Q: What surface of mannose-6-phosphate isomerase, a cupin-family protein, is in play for this nanobody binder?

The target is: MNIQVVNFEEKFAMISELHSYKVIAQMNDCHFKLVRMKREFIWHSHPETDEVFMIIDGSMQIDLRDRTLTLKQGEMVVIPKGIEHKPSSREECKILLIEPAGTINTGNAGGNLTDVELEWI

The starting nanobody is: QVQLQESGGGLVQSGGSLRLSCAASRNSPDFFWWGWYRQAPGNQRELVASIFLKDDTEYVDSVKGRFTISRDIAENTVYLQMNSLNPEDTAVYYCKGRSLVGGILYSYWGKGTQVTVSS

Predicted structure:
């Protein structure tokens, strides 16, 4: 068993692409992912899974269809499955996401499982 | 199956220009992000330019002012205009496209195109 401390600053430095989800840890069936976010992302939902947004550095908004959430460093929210949301941030925001592993079997969403973004760092 | 195909590589003299294209196969999803990477022998693949959505571009410092990324949304194609080339730009260039379908993020890579800049 290899128990390693994860340093967020070191892991964020390994992420070169904005809006790229990099897996840094797993607990049971949940992945812990880091993402660097800037500007508006796109409206989307996760039909089968809840998703945690936790702000490590900076601030962001998450638009819902009925209201807008504002999150700053040290805050988190759980977006329930099926809820459409659009994240945005004026300046770069560093985020920890927590969500179940294994959205790979979503039928004809991509067809090829090797194309799903699941990079560990 | 989504396939990305680069074209436009080749041999060019220092100071010259090349324009790379990368087209997604028919029936590919919309991409929210495109990137151009390059890999010289013995080096890691590096991101040189990206475009987010319509026109939000970023460049690595070494190509700023010389390279321009652009896209044609209707043709599902990304371009890299490379001007003032020098031998250090010699590499295999790869395009990468990213899509979001059904809440799932996907990445697709092209097969690469060789760019060789002679002195």
């Amino acid at each position: 068993m290899n128990i390693q401390v994860v340093n967020f600053e070191e892991k964020f430095a390994m992420i070169s692409e904005l809006h790229s989800y990099k897996v840094i840890a797993q607990m049971n069936d949940c992945h812990f992912k880091l993402v660097r976010m800037k500007r508006e992302f796109i409206w989307h939902s996760h039909p089968e899974t809840d998703e945690v947004f936790m702000i490590i550095d900076g601030s962001m908004q998450i638009d819902l269809r009925d209201r807008t959430l504002t999150l700053k460093q040290g805050e988190m929210v759980v977006i329930p499955k099926g809820i459409e949301h659009k994240p945005s941030s004026r300046e770069e925001c560093k985020i920890l996401l927590i969500e179940p592993a294994g959205t790979i079997n979503t039928g004809n969403a991509g067809g090829n499982l090797t194309d799903v973004e699941l990079e560990w760092i | 199956q989504v396939q990305l195909q680069e074209s436009g590589g080749g041999l060019v003299q220092s100071g010259g220009s090349l324009r790379l294209s990368c087209a997604a196969s028919r029936n590919s999803p919309d991409f929210f992000w495109w990137g151009w990477y390059r890999q010289a022998p013995g080096n890691q693949r590096e991101l040189v330019a990206s475009i987010f959505l319509k026109d939000d571009t970023e460049y690595v410092d070494s190509v700023k002012g010389r390279f321009t990324i652009s896209r044609d949304i209707a043709e599902n194609t990304v371009y890299l205009q490379m001007n003032s080339l020098n031998p250090e730009d010699t590499a295999v260039y790869y395009c990468k496209g990213r899509s979001l379908v059904g809440g799932i993020l996907y990445s697709y890579w092209g097969k690469g195109t060789q760019v060789t800049v002679s002195s």

A: The patch is mostly loops, around target residues Ser16 to Tyr21, Arg36 to Pro47 and Ile104 to Glu117. Numbering runs sequentially along each chain, without an antibody scheme. Every structure and outcome here is a computer prediction, not a measurement.

Q: Call the best design so far the reference. Does Gly103→Gln, in the binder's CDR3, undermine the starting reference?

A: Yes, it is predicted to weaken binding. Neither version has a reliable placement on the target, so contacts cannot explain why.

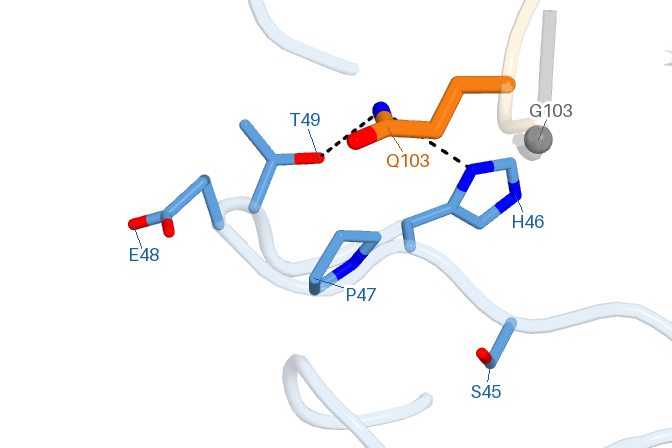
Gly103→Gln, with the old residue gray, the new one orange and target Ser45 to Thr49 blue. Throughout, dashed lines are the polar contacts of just the one model drawn; the discussion ignores those that don't recur across predictions.

Q: How does Arg98→Met, also in CDR3, affect complex formation?

A: Complex formation is predicted to be disfavoured. A positive charge is removed, but with the placement still uncertain, no lost partner can be named.

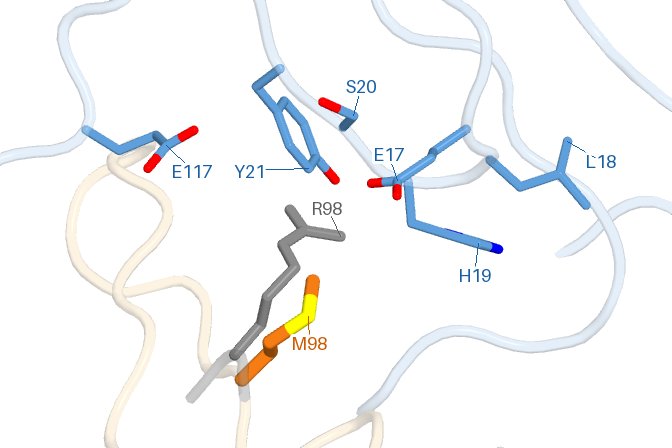
Arg98→Met, with target Glu17 to Tyr21 and Glu117.

Q: Is Phe32→Tyr, in CDR1, favourable or unfavourable for binding?

A: Unfavourable, by prediction. The ring gains a hydroxyl, and there is no trustworthy complex to show what it meets.

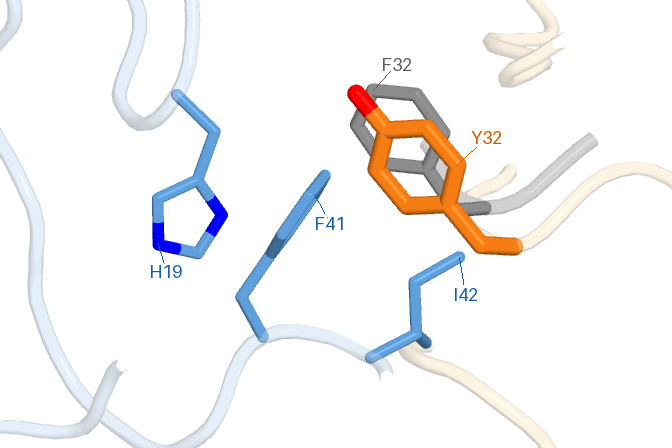
Phe32→Tyr, with target His19, Phe41 and Ile42.

Q: With Phe52→Lys in CDR2, should we expect the binder to improve?

A: No, expect a decline. A flexible cation replaces an aromatic ring, but the docking remains too uncertain to supply a reason.

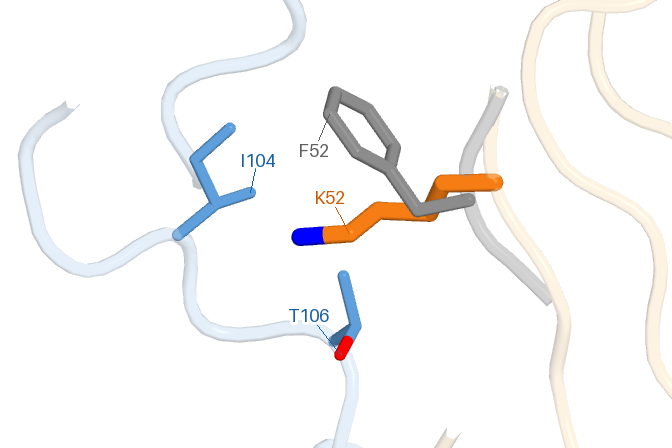
Phe52→Lys, with the old binder laid onto the new pose near target Ile104 and Thr106.

Q: Does Leu105→Met/Ser107→Ala, in CDR3, undermine the reference?

A: No, it improves predicted binding and becomes the reference. The nanobody now has a credible placement. Its Met105 rests against target Tyr21 and Glu117, and its Ala107 against Glu117. Backbone hydrogen bonds join Met105 to Glu117 and Ala107 to target Asp115, suggesting a strand-like pairing. Neither mutation can be credited alone.

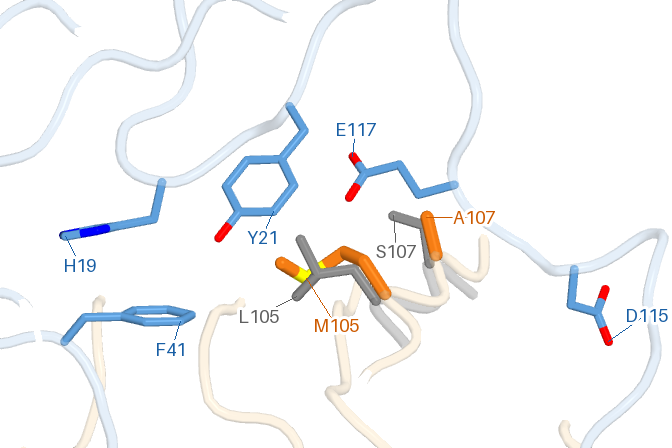
Leu105→Met/Ser107→Ala, with target Tyr21, Asp115 and Glu117.

Q: What does Phe52→Leu, in CDR2, do to complex formation?

A: Complex formation is predicted to be favoured, and the mutation is kept. Phenylalanine touches target His19, Glu40 and Phe41, while leucine retains only His19. Salt bridges appear from binder Lys54 to target Glu40 and from binder Glu58 to target Lys38, although CDR3 gives up a hydrogen bond to target His46 and Met105's packing against Glu117. A smaller hydrophobic residue may let CDR2's charges reach their partners.

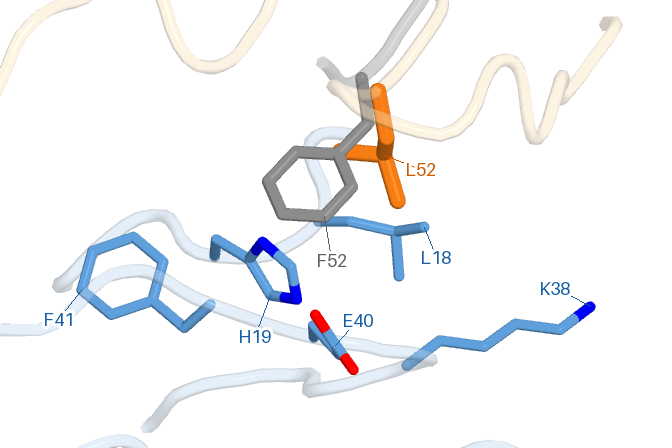
Phe52→Leu, with target His19, Lys38, Glu40 and Phe41.

Q: Is Glu58→Gly, in CDR2, favourable or unfavourable?

A: Strongly unfavourable, as modelled. Glutamate lies against target Leu18 and pairs with Lys38. With glycine, the binder has no dependable placement, perhaps through losing those contacts, loosening the backbone, or both.

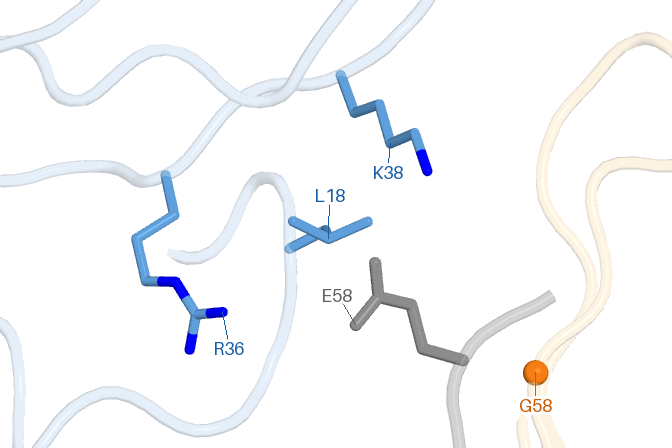
Glu58→Gly, with target Leu18, Arg36 and Lys38.

Q: Should we expect improvement from Phe32→Leu/Lys96→Gly, in CDR1 and CDR3?

A: No, expect a steep decline. In the reference, Phe32 sits against target Phe41 and Ile42, and Lys96 forms salt bridges with target Glu17 and Glu117. Without the ring and the charge, no convincing complex emerges. Either loss could be responsible.

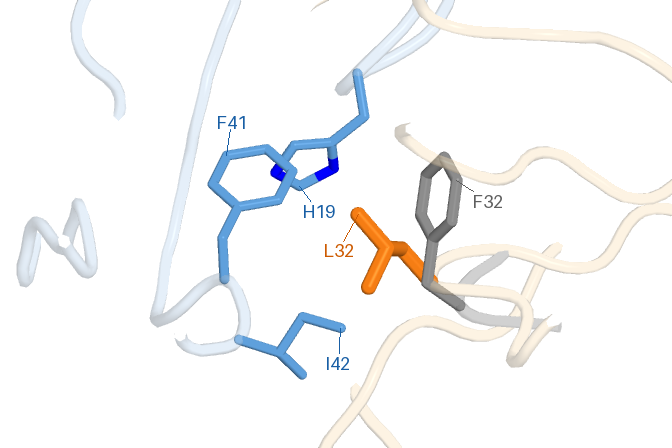
Phe32→Leu, with target His19, Phe41 and Ile42.

Q: Does Tyr106→Leu, in CDR3, undermine what the reference does well?

A: Yes, predicted binding falls. Tyrosine spans target Gly111, Asp115 and Val116, whereas leucine reaches only Val116. Among other shifts, target Lys38 trades binder Glu58 for Asp56, and binder Tyr108 leaves target Asp115. A broad ring probably covers this stretch better.

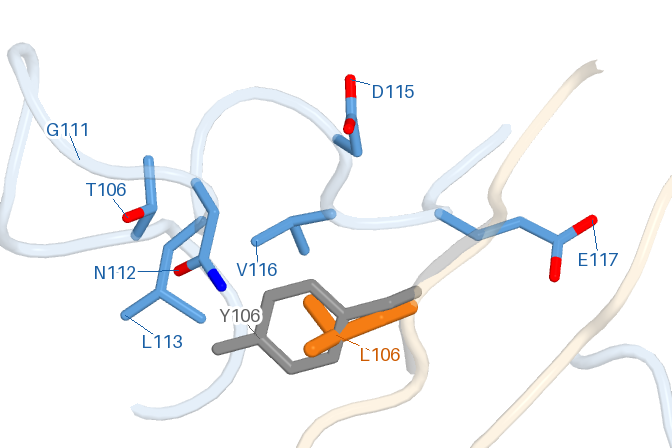
Tyr106→Leu, with target Gly111, Asp115 and Val116.

Q: What is the forecast for complex formation with Tyr108→Arg, in CDR3?

A: It is predicted to be heavily disfavoured. Tyrosine leans on target Asp115. Arginine might seem a natural partner for that acid, yet the placement becomes unreliable, suggesting that the ring offers support a charge cannot replace.

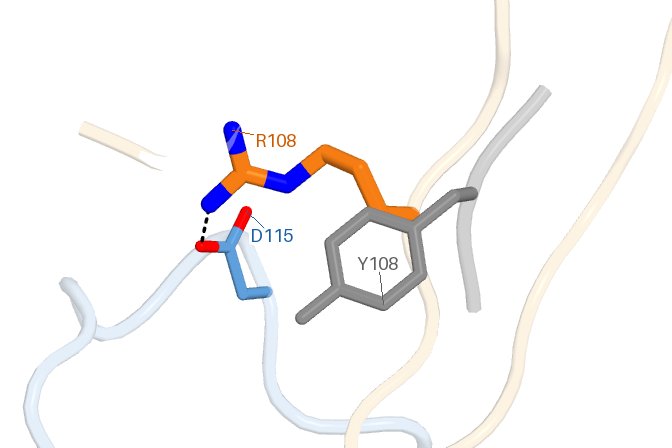
Tyr108→Arg, with target Asp115.

Q: Is Glu58→Ser/Lys96→Pro, in CDR2 and CDR3, favourable or unfavourable?

A: Very unfavourable in the prediction. The mutations remove the charges that pair with target Lys38, Glu17 and Glu117, and the complex is no longer well defined. Proline may also distort the base of CDR3, but these effects cannot be separated.

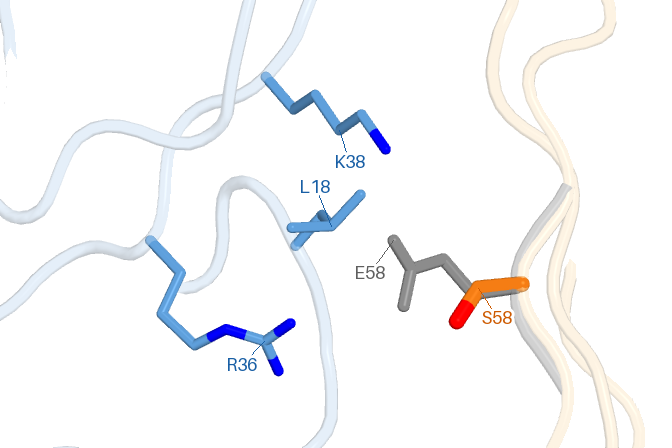
Glu58→Ser, laid onto the earlier design's pose beside target Leu18, Arg36 and Lys38.

Q: If we introduce Met105→Gln in CDR3, should the binder improve?

A: Yes, improvement is expected, and this becomes the reference. Glutamine preserves the contact with target Tyr21 and the backbone bond to Glu117, and adds a hydrogen bond to the backbone of target His19. Its amide can donate a bond that methionine cannot, which plausibly explains the gain, even as binder Glu58 loses its bridge to target Lys38.

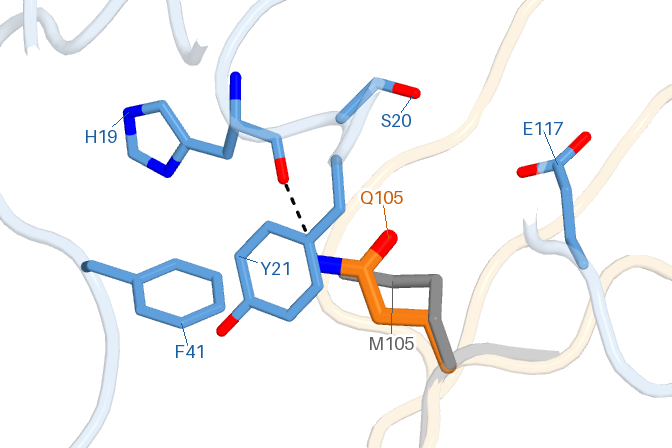
Met105→Gln, with target His19, Tyr21 and Glu117.

Q: Does Asp56→Glu/Leu100→Met/Tyr106→Phe, across CDR2 and CDR3, undermine that reference?

A: No, it is predicted to build on it, and all three mutations carry forward. The longer Glu56 keeps aspartate's salt bridge to target Arg39 and also reaches Lys38. Met100 stays against target Phe41 and His44, exchanging Ile42 for Tyr21. Phe106 holds tyrosine's contacts and adds target Thr106. Their individual contributions are unknown.

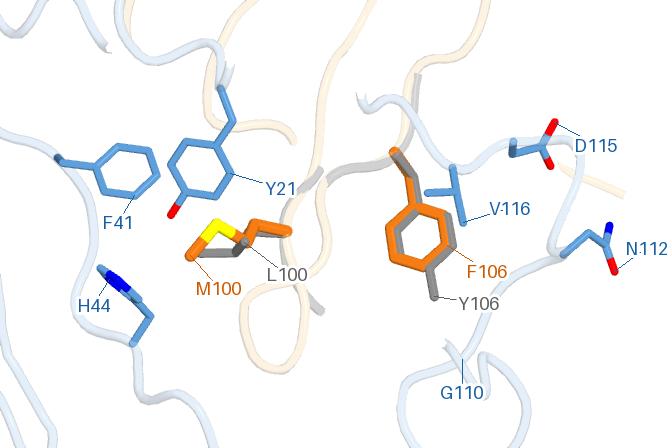
Leu100→Met/Tyr106→Phe, with target Tyr21, Phe41, His44, Asp115 and Val116.

Q: How does complex formation respond to Ala107→Thr, in CDR3?

A: It is predicted to be sharply disfavoured. Alanine's backbone bond to target Asp115 and its packing against Glu117 disappear, and threonine merely grazes target Leu113. Binder Arg98, Met100 and Val101 lose contacts too. The branched side chain may push the loop out of position.

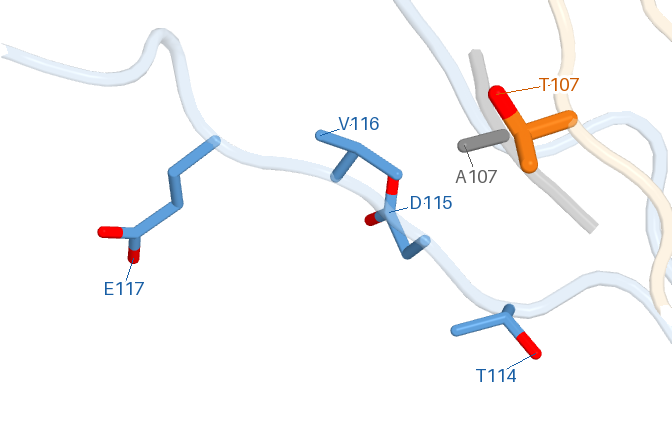
Ala107→Thr, with target Thr114 to Glu117.

Q: Is Glu58→Phe/Arg98→Tyr, in CDR2 and CDR3, favourable or unfavourable?

A: Highly unfavourable, as computed. In this reference, Glu58 touches target Leu18 and pairs with Arg36, despite the nearby like charge of target Glu92. Binder Arg98 bridges to target Glu17 and hydrogen-bonds to the backbone of Leu18 and His19. Aromatic rings cannot reproduce that charge pairing, which may be why the design finds no clear placement.

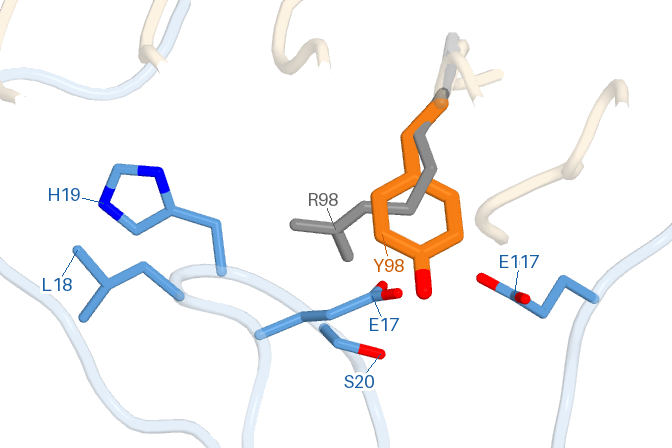
Arg98→Tyr, laid onto the earlier design's pose beside target Glu17 to Ser20 and Glu117.

Q: Should we expect a better binder from Val101→Trp/Ala107→Tyr, in CDR3?

A: No, expect a large decline. Trp101 still touches target Ala109, and Tyr107 keeps alanine's contacts with target Asp115 and Glu117. However, binder Lys96 loses its bridge to Glu117, while binder Arg98 and Phe106 stop packing against target Glu17 and Thr106, respectively. Added bulk at either position may displace its neighbours.

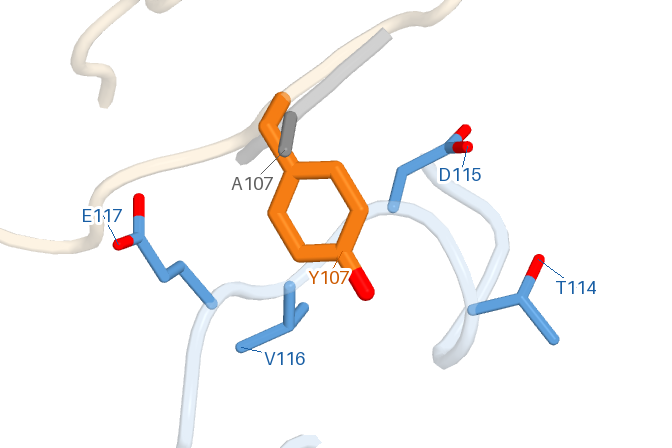
Ala107→Tyr, with target Thr114 to Glu117.

Q: Does Phe32→Val/Met100→Ile, in CDR1 and CDR3, undermine the reference?

A: Yes, severely, according to the prediction. Phe32 covers target His19, Phe41 and Ile42, but valine keeps only Ile42. Met100 covers target Tyr21, Phe41 and His44, but isoleucine keeps only Phe41. These branched residues seem too short to span the aromatic patch, though the blame cannot be divided.

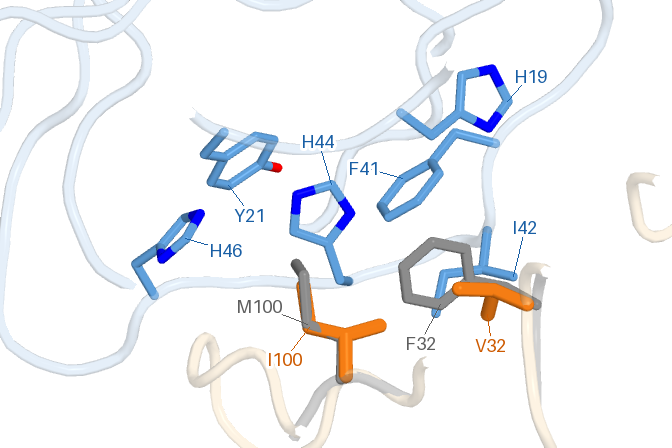
Phe32→Val/Met100→Ile, with target His19, Tyr21, Phe41, Ile42 and His44.

Q: What happens to complex formation with Leu53→Phe, in CDR2?

A: It is predicted to be essentially unaffected, so the reference stays. Leucine only brushes target Ile42, while phenylalanine lies against Glu40, Phe41 and Ile42. The contacts do not explain why this extra packing brings no benefit.

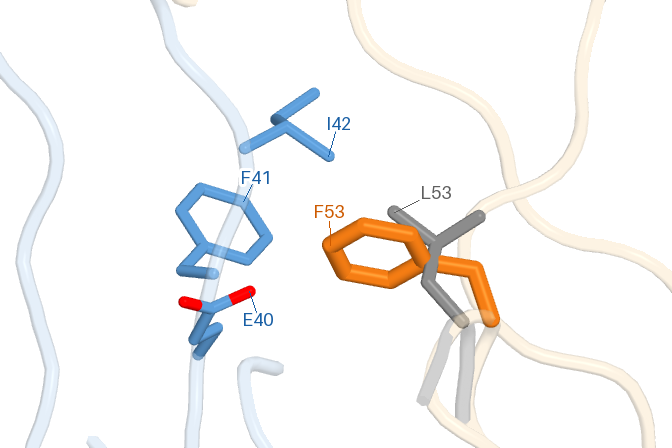
Leu53→Phe, with target Glu40, Phe41 and Ile42.

Q: Is Lys96→Val, in CDR3, favourable or unfavourable?

A: Strongly unfavourable for predicted binding. Valine cannot form lysine's salt bridges to target Glu17 and Glu117, and the placement becomes uncertain. This mutation isolates position 96, suggesting that losing lysine could also account for the earlier glycine and proline designs.

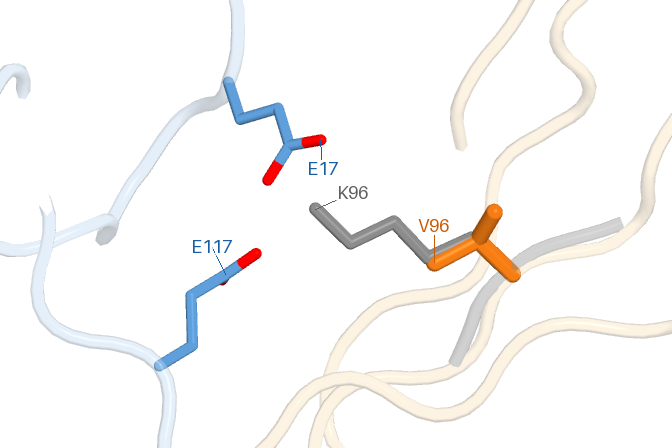
Lys96→Val, laid onto the earlier design's pose beside target Glu17 and Glu117.

Q: Which design is best overall?

A: The one carrying Phe52→Leu/Asp56→Glu/Leu100→Met/Leu105→Gln/Tyr106→Phe/Ser107→Ala. It is predicted to bind far better than the start, with a confidently modelled interface.

Its sequence is: QVQLQESGGGLVQSGGSLRLSCAASRNSPDFFWWGWYRQAPGNQRELVASILLKDETEYVDSVKGRFTISRDIAENTVYLQMNSLNPEDTAVYYCKGRSMVGGIQFAYWGKGTQVTVSS

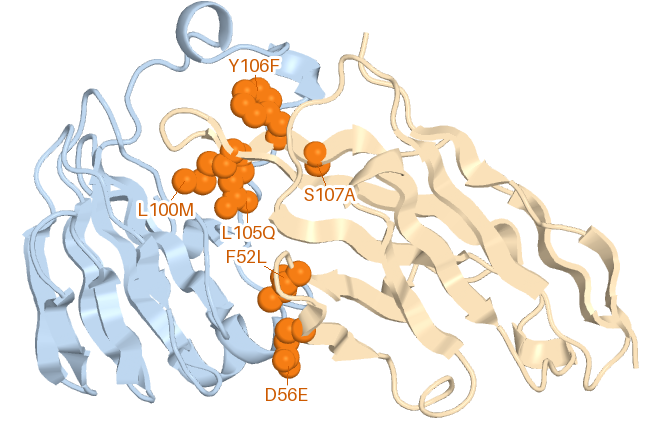
The final complex, with the target pale blue, the binder pale orange and side chains that differ from the start as orange spheres.

Q: What does this target want from a binder?

A: The predictions favour matched charges: binder Lys96 and Arg98 at target Glu17, with Lys96 also reaching Glu117, and binder Glu56 and Glu58 facing target Arg36, Lys38 and Arg39. Single mutations support Lys96 and Glu58 most strongly.

They also favour an aromatic Phe32 and a long, flexible Met100 around target Phe41, though that evidence comes largely from combined mutations, and a modest hydrophobic Leu52 beside target His19. Along target Asp115 to Glu117, they favour backbone pairing with CDR3, a small Ala107 and rings at binder positions 106 and 108, while Gln105 offers its amide to the backbone of target His19.

They argue against stripping those charges, enlarging position 107 or replacing those rings. Extra contact alone, as at binder position 53, need not improve predicted binding.